Researcher: The target is a CopG family transcriptional regulator.

Target sequence: MSEPTGKYSITMPRDIAEAAKARSGPSGLSAYVAAAVARQIERDNLNEIIQVAEAEHGPVSDEEIQSARDQLHRARSQQQTQGGANAA

Starting minibinder sequence: QSHLSKKEMRKLLKLLKIFVEAYFEGGPEALAEVVAEAEKDEDFKEVIDFVAAIVFHYPKEYLKKLKSQ

Predicted structure:
């Protein structure tokens, strides 16, 4: 069973619509737009999760994020914790 | 959802933001790289399964649960 579909009417700037149509290929404009909207919805949901969590537990600054990225990078370069092979 | 300390929740939030940024900026390939790095870090690896579940599988359901608390 394929997913149910509906018909909707929207308006959008002509240059955006024409660019989307040009990129759509044989599947057509509707499939292209649906995929793009689905990705945007996923992004909005993940961003909202982050916003709700930061409201409850305190914001994480860009500096804290960069520090965590640096920590992950250093751990990759200096792997000294291979002794856990027997911990199972 | 397991019970996590404030320290563990903050660690989870840091990793979540890193994973989400990687995914949006570089797609699944970039995300896979950061996941691999996190799995090797003794500090972050304990929360990685929670973060991956949120990003890959349950963002809408997890959001619904958070809002109902």
């Amino acid at each position: 069973m394929s997913e149910p579909t509906g018909k909707y009417s929207i308006t959008m700037p002509r240059d955006i619509a024409e660019a989307a149509k040009a990129r759509s290929g044989p599947s057509g404009l509707s499939a292209y737009v649906a995929a793009a909207v689905a990705r945007q919805i996923e992004r909005d949901n993940l961003n909202e999760i982050i916003q709700v969590a930061e409201a409850e537990h305190g914001p994480v600054s860009d500096e804290e994020i960069q520090s965590a990225r640096d920590q992950l990078h250093r751990a990759r370069s200096q792997q000294q914790t291979q002794g856990g092979a027997n911990a199972a | 959802q397991s019970h996590l300390s404030k320290k563990e929740m903050r660690k989870l939030l840091k990793l979540l933001k890193i994973f989400v940024e990687a995914y949006f900026e570089g797609g699944p390939e970039a995300l896979a790289e950061v996941v691999a790095e996190a799995e090797k870090d003794e500090d972050f690896k304990e929360v990685i399964d929670f973060v991956a579940a949120i990003v890959f599988h349950y963002p809408k359901e997890y959001l619904k649960k958070l809002k109902s608390q």

Modeller: The structures and binding effects are all computed rather than measured, so they may be mistaken.

Researcher: The first round makes L13S, in helix 1 of the binder. What happens?

Modeller: It is expected to hurt badly, so the starting design remains the reference. Binder L13 rests against target A53, E54 and V60, whereas the serine variant has no reliable predicted binding arrangement. A small, polar side chain probably leaves this largely nonpolar patch uncovered.

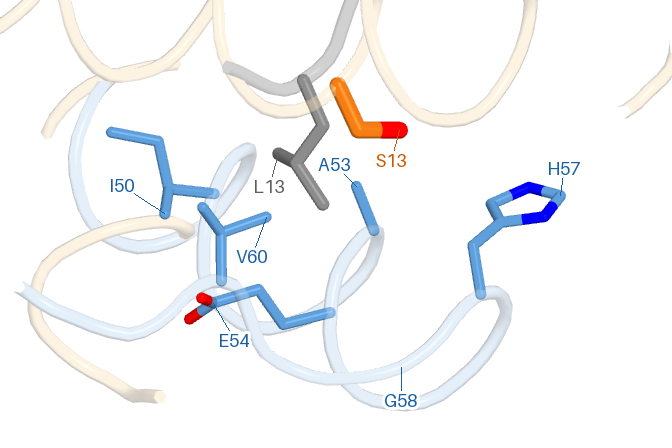
L13S is overlaid on the reference pose near target A53, E54 and V60, with the old side chain gray, the new one orange and target residues blue. Dashes in these pictures mark polar contacts in a single prediction; the text counts only contacts that most of the models share.

Researcher: What about D43P, in binder helix 3?

Modeller: The calculation is indifferent, and the edit is not kept. Binder D43 only grazes target Q71, and proline makes no lasting contact. Nearby, binder D41 loses its hydrogen bond to target Q71, and binder F44 leaves target A68 and Q71, apparently at little net cost.

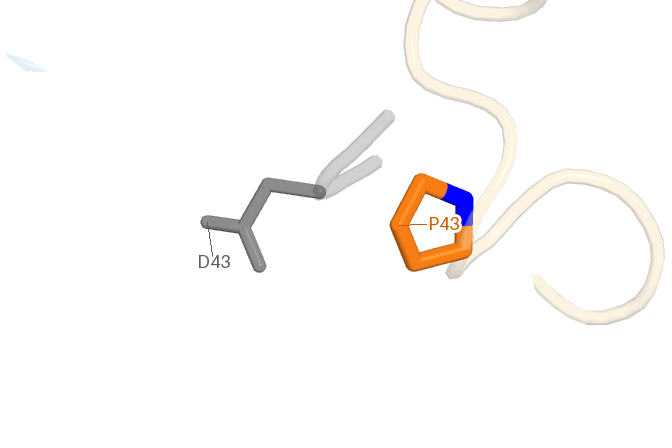
D43P is shown with the old binder overlaid on the new pose and no target residue close enough to draw.

Researcher: How do K14F and F24W fare together in helix 1?

Modeller: They are strongly disfavored by the calculation. In the reference, binder K14 lies against target V60, and binder F24 against target R43 and L46. The variant cannot be placed with confidence. Both edits add bulk and might crowd the interface, but I cannot separate their effects.

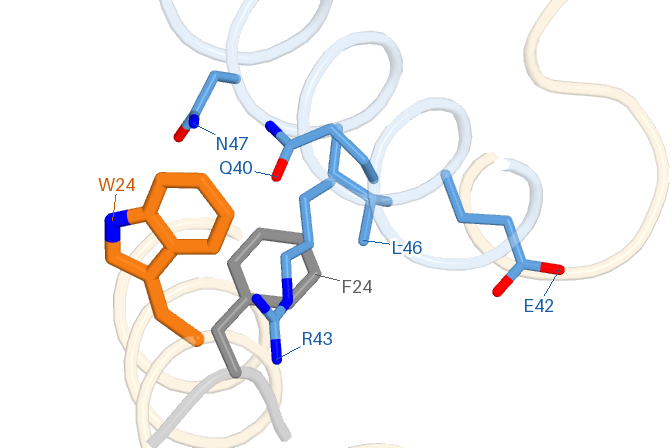
F24W is shown near target E42, R43, L46 and N47.

Researcher: And R10V in helix 1, with Y62E in helix 4?

Modeller: That pair is expected to reduce affinity sharply. Binder R10 hydrogen-bonds to the target backbone at H57 and P59 and forms a salt bridge with target E64, while binder Y62 covers target I49. Valine cannot make those polar bonds, and glutamate is a poor partner for isoleucine. Either change could explain why no dependable complex emerges.

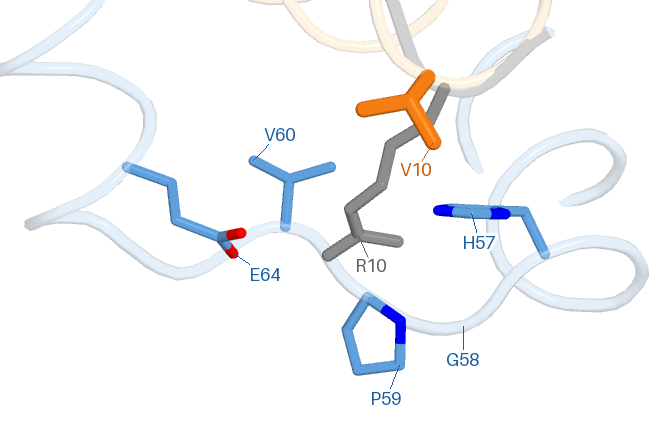
R10V is shown with target H57, G58, P59, V60 and E64.

Researcher: What does L13K do?

Modeller: It is expected to hurt severely. The packing of binder L13 on target A53, E54 and V60 gives way to an uncertain arrangement. Lysine has the reach that serine lacks, so length alone seems insufficient. Burying its charge is probably costly, even with target E54 nearby.

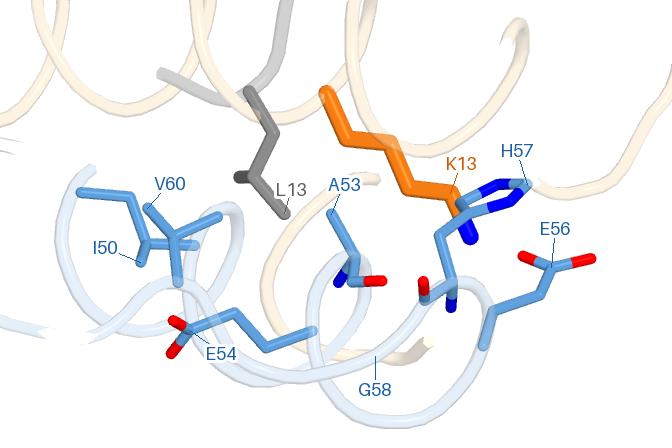
L13K is overlaid on the reference pose beside target A53, E54, E56 and V60.

Researcher: How about D41K, in the loop between binder helices 2 and 3?

Modeller: The calculation disfavors it. Lysine still touches target L72 but lacks the aspartate's hydrogen bond to target Q71. Binder K40 also loses target Q79, and binder F44 loses target A68. Since D43P sheds the same hydrogen bond without penalty, the charge reversal or the wider disturbance may matter more than that bond.

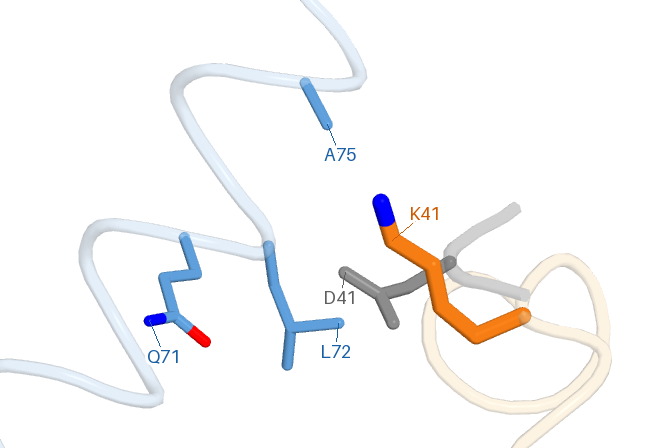
D41K is shown beside target Q71, L72 and A75.

Researcher: What is the prediction for L13Y?

Modeller: A large reduction in affinity is expected. With tyrosine replacing the leucine that meets target A53, E54 and V60, the binder has no convincing placement. Its rigid ring and hydroxyl may not fit. Together with serine and lysine, this suggests a site selective for both size and nonpolar character.

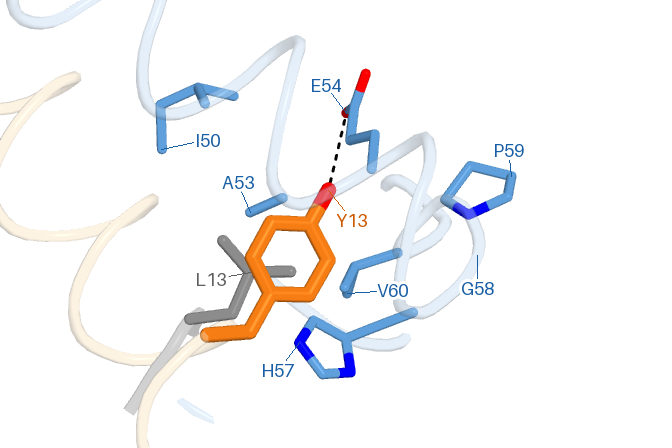
L13Y is shown among target I50, A53, E54, H57 and V60.

Researcher: And E42R, in the binder loop after helix 2?

Modeller: Predicted affinity is essentially unchanged, so the starting design is still the reference. Neither glutamate nor arginine holds a contact with the target here, which probably explains why reversing the charge matters so little.

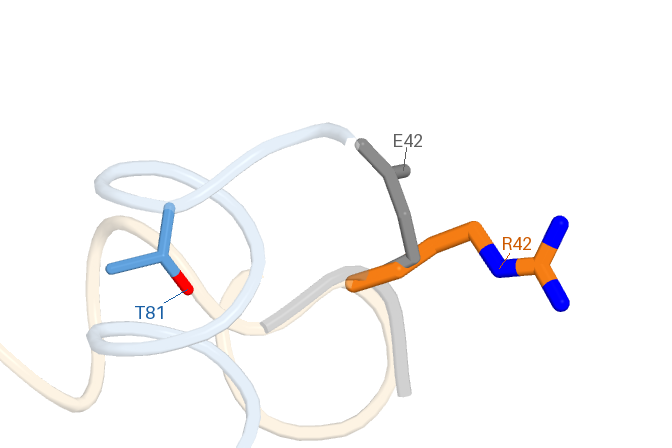
Binder edit E42R is shown with target T81.

Researcher: What follows from K40A, in helix 2?

Modeller: It is expected to help, and this variant becomes the reference. Binder K40 touches target Q79, while alanine sits against both A75 and Q79. The gain comes despite losing the salt bridge from binder E37 to target R76. Alanine is compact and suits helices, so it may let the surfaces settle together. Removing a positive charge near target R76 could also contribute.

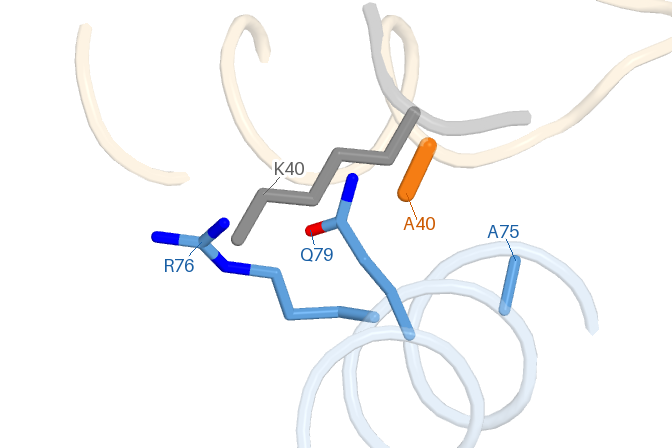
K40A is shown with target A75, R76 and Q79.

Researcher: With K40A carried forward, what does E21G do in helix 1?

Modeller: It is expected neither to help nor to hurt, and is not adopted. Glycine gives up the salt bridge from binder E21 to target R69. Meanwhile, binder A38 gains contact with target L72, and binder K67 with target E48. These may compensate, or the bridge may contribute little.

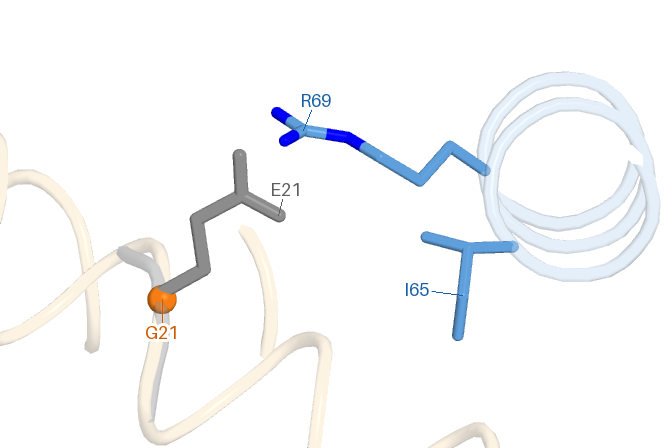
E21G is shown near target I65 and R69.

Researcher: Suppose the loop edit D41N comes with F44I in helix 3.

Modeller: Together they are expected to reduce affinity. In the reference, binder D41 hydrogen-bonds to target Q71 and lies against Q71, L72 and A75, while binder F44 covers target A68, Q71 and L72. Asparagine merely brushes L72, isoleucine has no persistent contact, and binder A40 loses target A75 and Q79. The whole patch seems to loosen, though neither edit can be blamed alone.

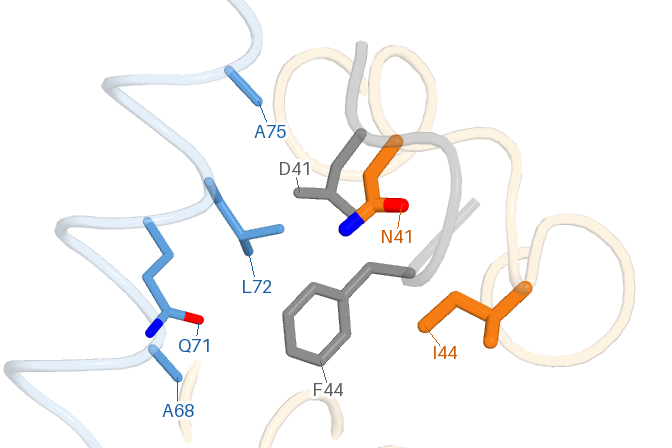
D41N and F44I are shown with target A68, Q71, L72 and A75.

Researcher: What about K17E in helix 1, plus P59I in helix 4?

Modeller: The calculation disfavors them heavily. Binder K17 lies along target I50, E54 and I65, forms a salt bridge with E54 and hydrogen-bonds to the backbone of target V60. Binder P59 meets target L46 and I49. The variant yields no trustworthy complex. Glutamate could repel E54 and cannot donate that hydrogen bond, a plausible cause, although K17E is not tested alone.

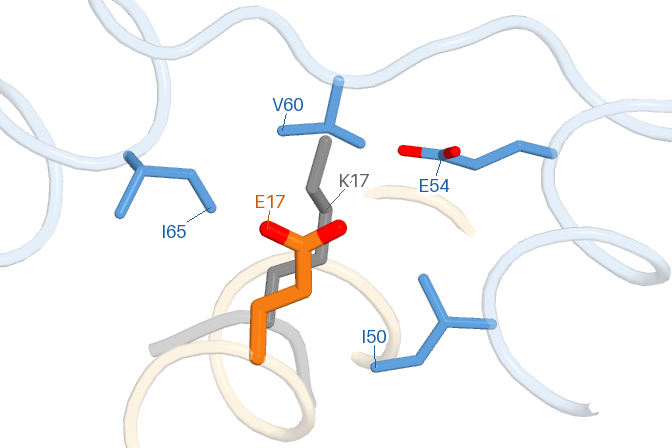
K17E is shown with target I50, E54, V60 and I65.

Researcher: How does a round with I54Q in helix 3 and L66Y in helix 4 turn out?

Modeller: This combination is expected to hurt. Binder I54 and L66 both contact target I49 in the reference. Glutamine makes no stable contact, and tyrosine meets target V52 instead. Reduced nonpolar cover over I49 may be the cost, from either edit or both.

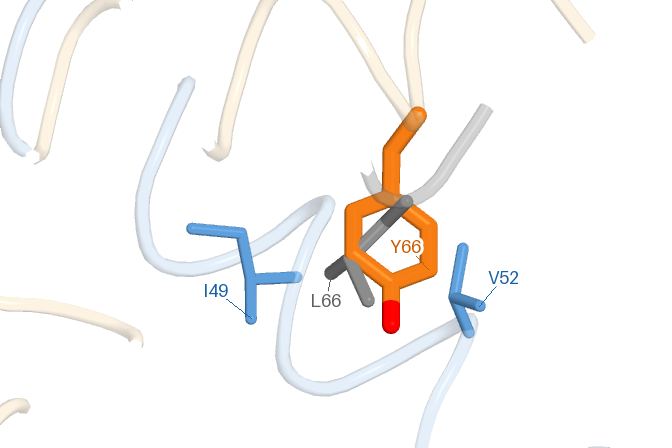
L66Y is shown beside target I49 and V52.

Researcher: And F44M on its own?

Modeller: Little change in affinity is expected, so the reference stands. Methionine keeps the contact with target L72 but lacks the ring's contacts with target A68 and Q71. A flexible nonpolar side chain appears to be enough here.

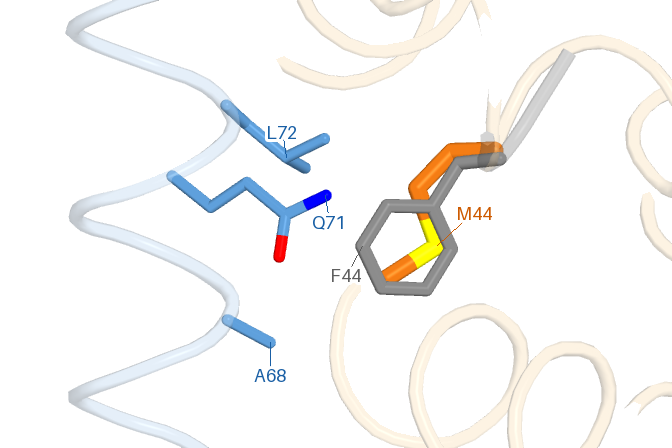
F44M is shown with target A68, Q71 and L72.

Researcher: What does P59R do in binder helix 4?

Modeller: The calculation has no real preference, and proline stays. It rests on target L46 and I49, whereas arginine only skims I49. Elsewhere, binder F24 gains contact with target R39. The proline's packing therefore seems dispensable, or at least replaceable.

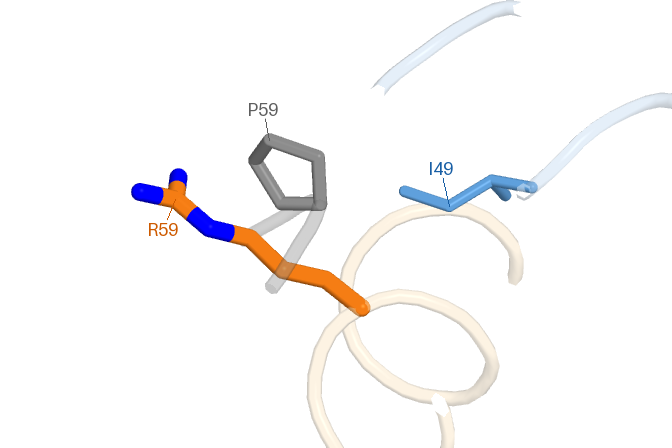
P59R is shown near target I49, with the old binder overlaid on the new pose.

Researcher: What about K11L in helix 1, together with V55I in helix 3?

Modeller: They are expected to enhance affinity, and both join K40A in the reference. Binder V55 scarcely reaches target E42 and L46, while isoleucine, one carbon larger, settles against L46. Binder position 11 has no sustained target contact before or after, and binder D41 loses its packing on target L72. Better cover of L46 is a plausible reason, but leucine might support helix 1, so the credit belongs to the pair.

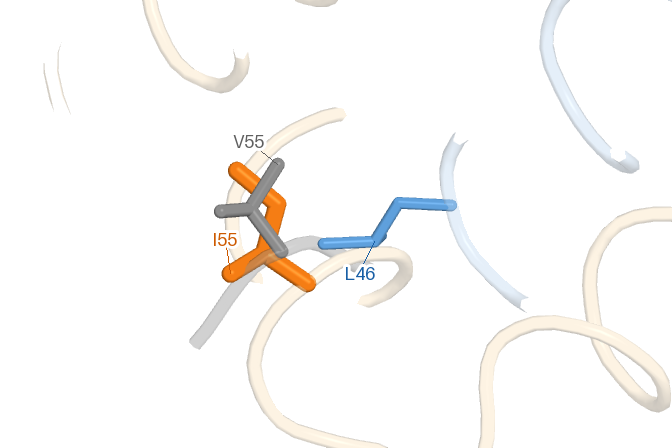
V55I is shown beside target L46.

Researcher: On that reference, how does F24I fare?

Modeller: It is disfavored by the calculation. The ring of binder F24 spans target E42, R43 and L46, whereas isoleucine retains only R43. Binder Y23 gains a hydrogen bond to target E42 and contact with L46, but binder R10 loses its bond to the backbone of target H57. The smaller, branched side chain probably cannot replace the ring's broad surface.

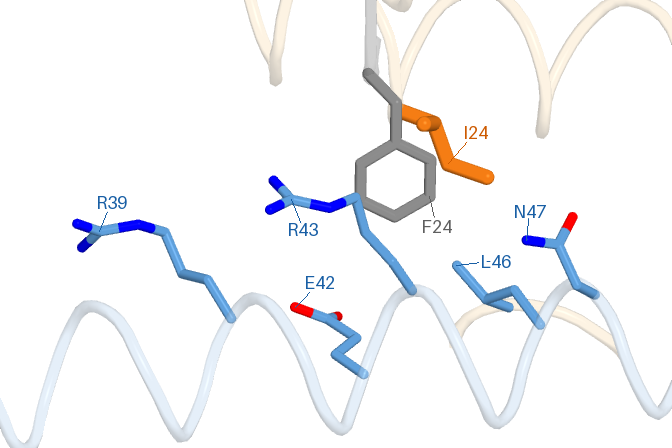
F24I is shown among target R39, E42, R43 and L46.

Researcher: And A36K in helix 2, combined with P59I?

Modeller: These edits are expected to hurt and are not kept. Binder A36 hardly meets target R76, while lysine presses against it, bringing like charges together. Binder P59 rests on target L46, but isoleucine only grazes target E42. Binder Y58 gains contact with target I49, and the bridge from binder E21 to target R69 disappears. Repulsion is a reasonable suspect, since P59R and E21G are tolerated, but P59I could carry its own cost.

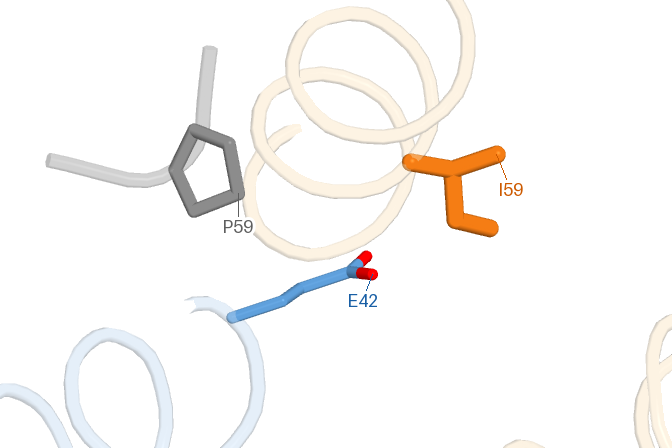
P59I is shown near target E42, with the old binder overlaid on the new pose.

Researcher: Which design is best overall?

Modeller: The one carrying K11L, K40A and V55I. The calculation strongly favors it over the start, and its interface is predicted with confidence.

Final sequence: QSHLSKKEMRLLLKLLKIFVEAYFEGGPEALAEVVAEAEADEDFKEVIDFVAAIIFHYPKEYLKKLKSQ

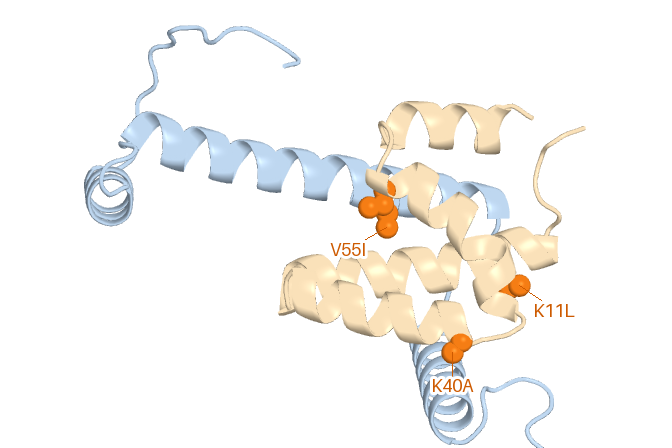
The final complex is shown with the target pale blue, the binder pale orange and the side chains from K11L, K40A and V55I as orange spheres.

Researcher: What does this target want from a binder?

Modeller: The predictions favor a helix that combines fitted nonpolar packing with well-placed positive charges. Binder position 13 favors leucine against target A53 and V60, and position 24 favors phenylalanine across target E42, R43 and L46. Binder R10 and K17 pair with target E64 and E54, respectively, and bond to the backbone around the target's loop, although the evidence for keeping them comes from paired edits.

Beyond that helix, the calculation favors alanine over lysine at binder position 40, facing target A75 and Q79. It prefers aspartate at binder position 41 and accepts phenylalanine or methionine at 44, against target L72. Isoleucines at binder positions 54 and 55 cover target I49 and L46, though neither contribution is isolated.

The predictions argue against serine, lysine or tyrosine at binder position 13, isoleucine at 24 and lysine at 41. More tentatively, they favor keeping target I49 covered and avoiding like charges beside target E54 and R76.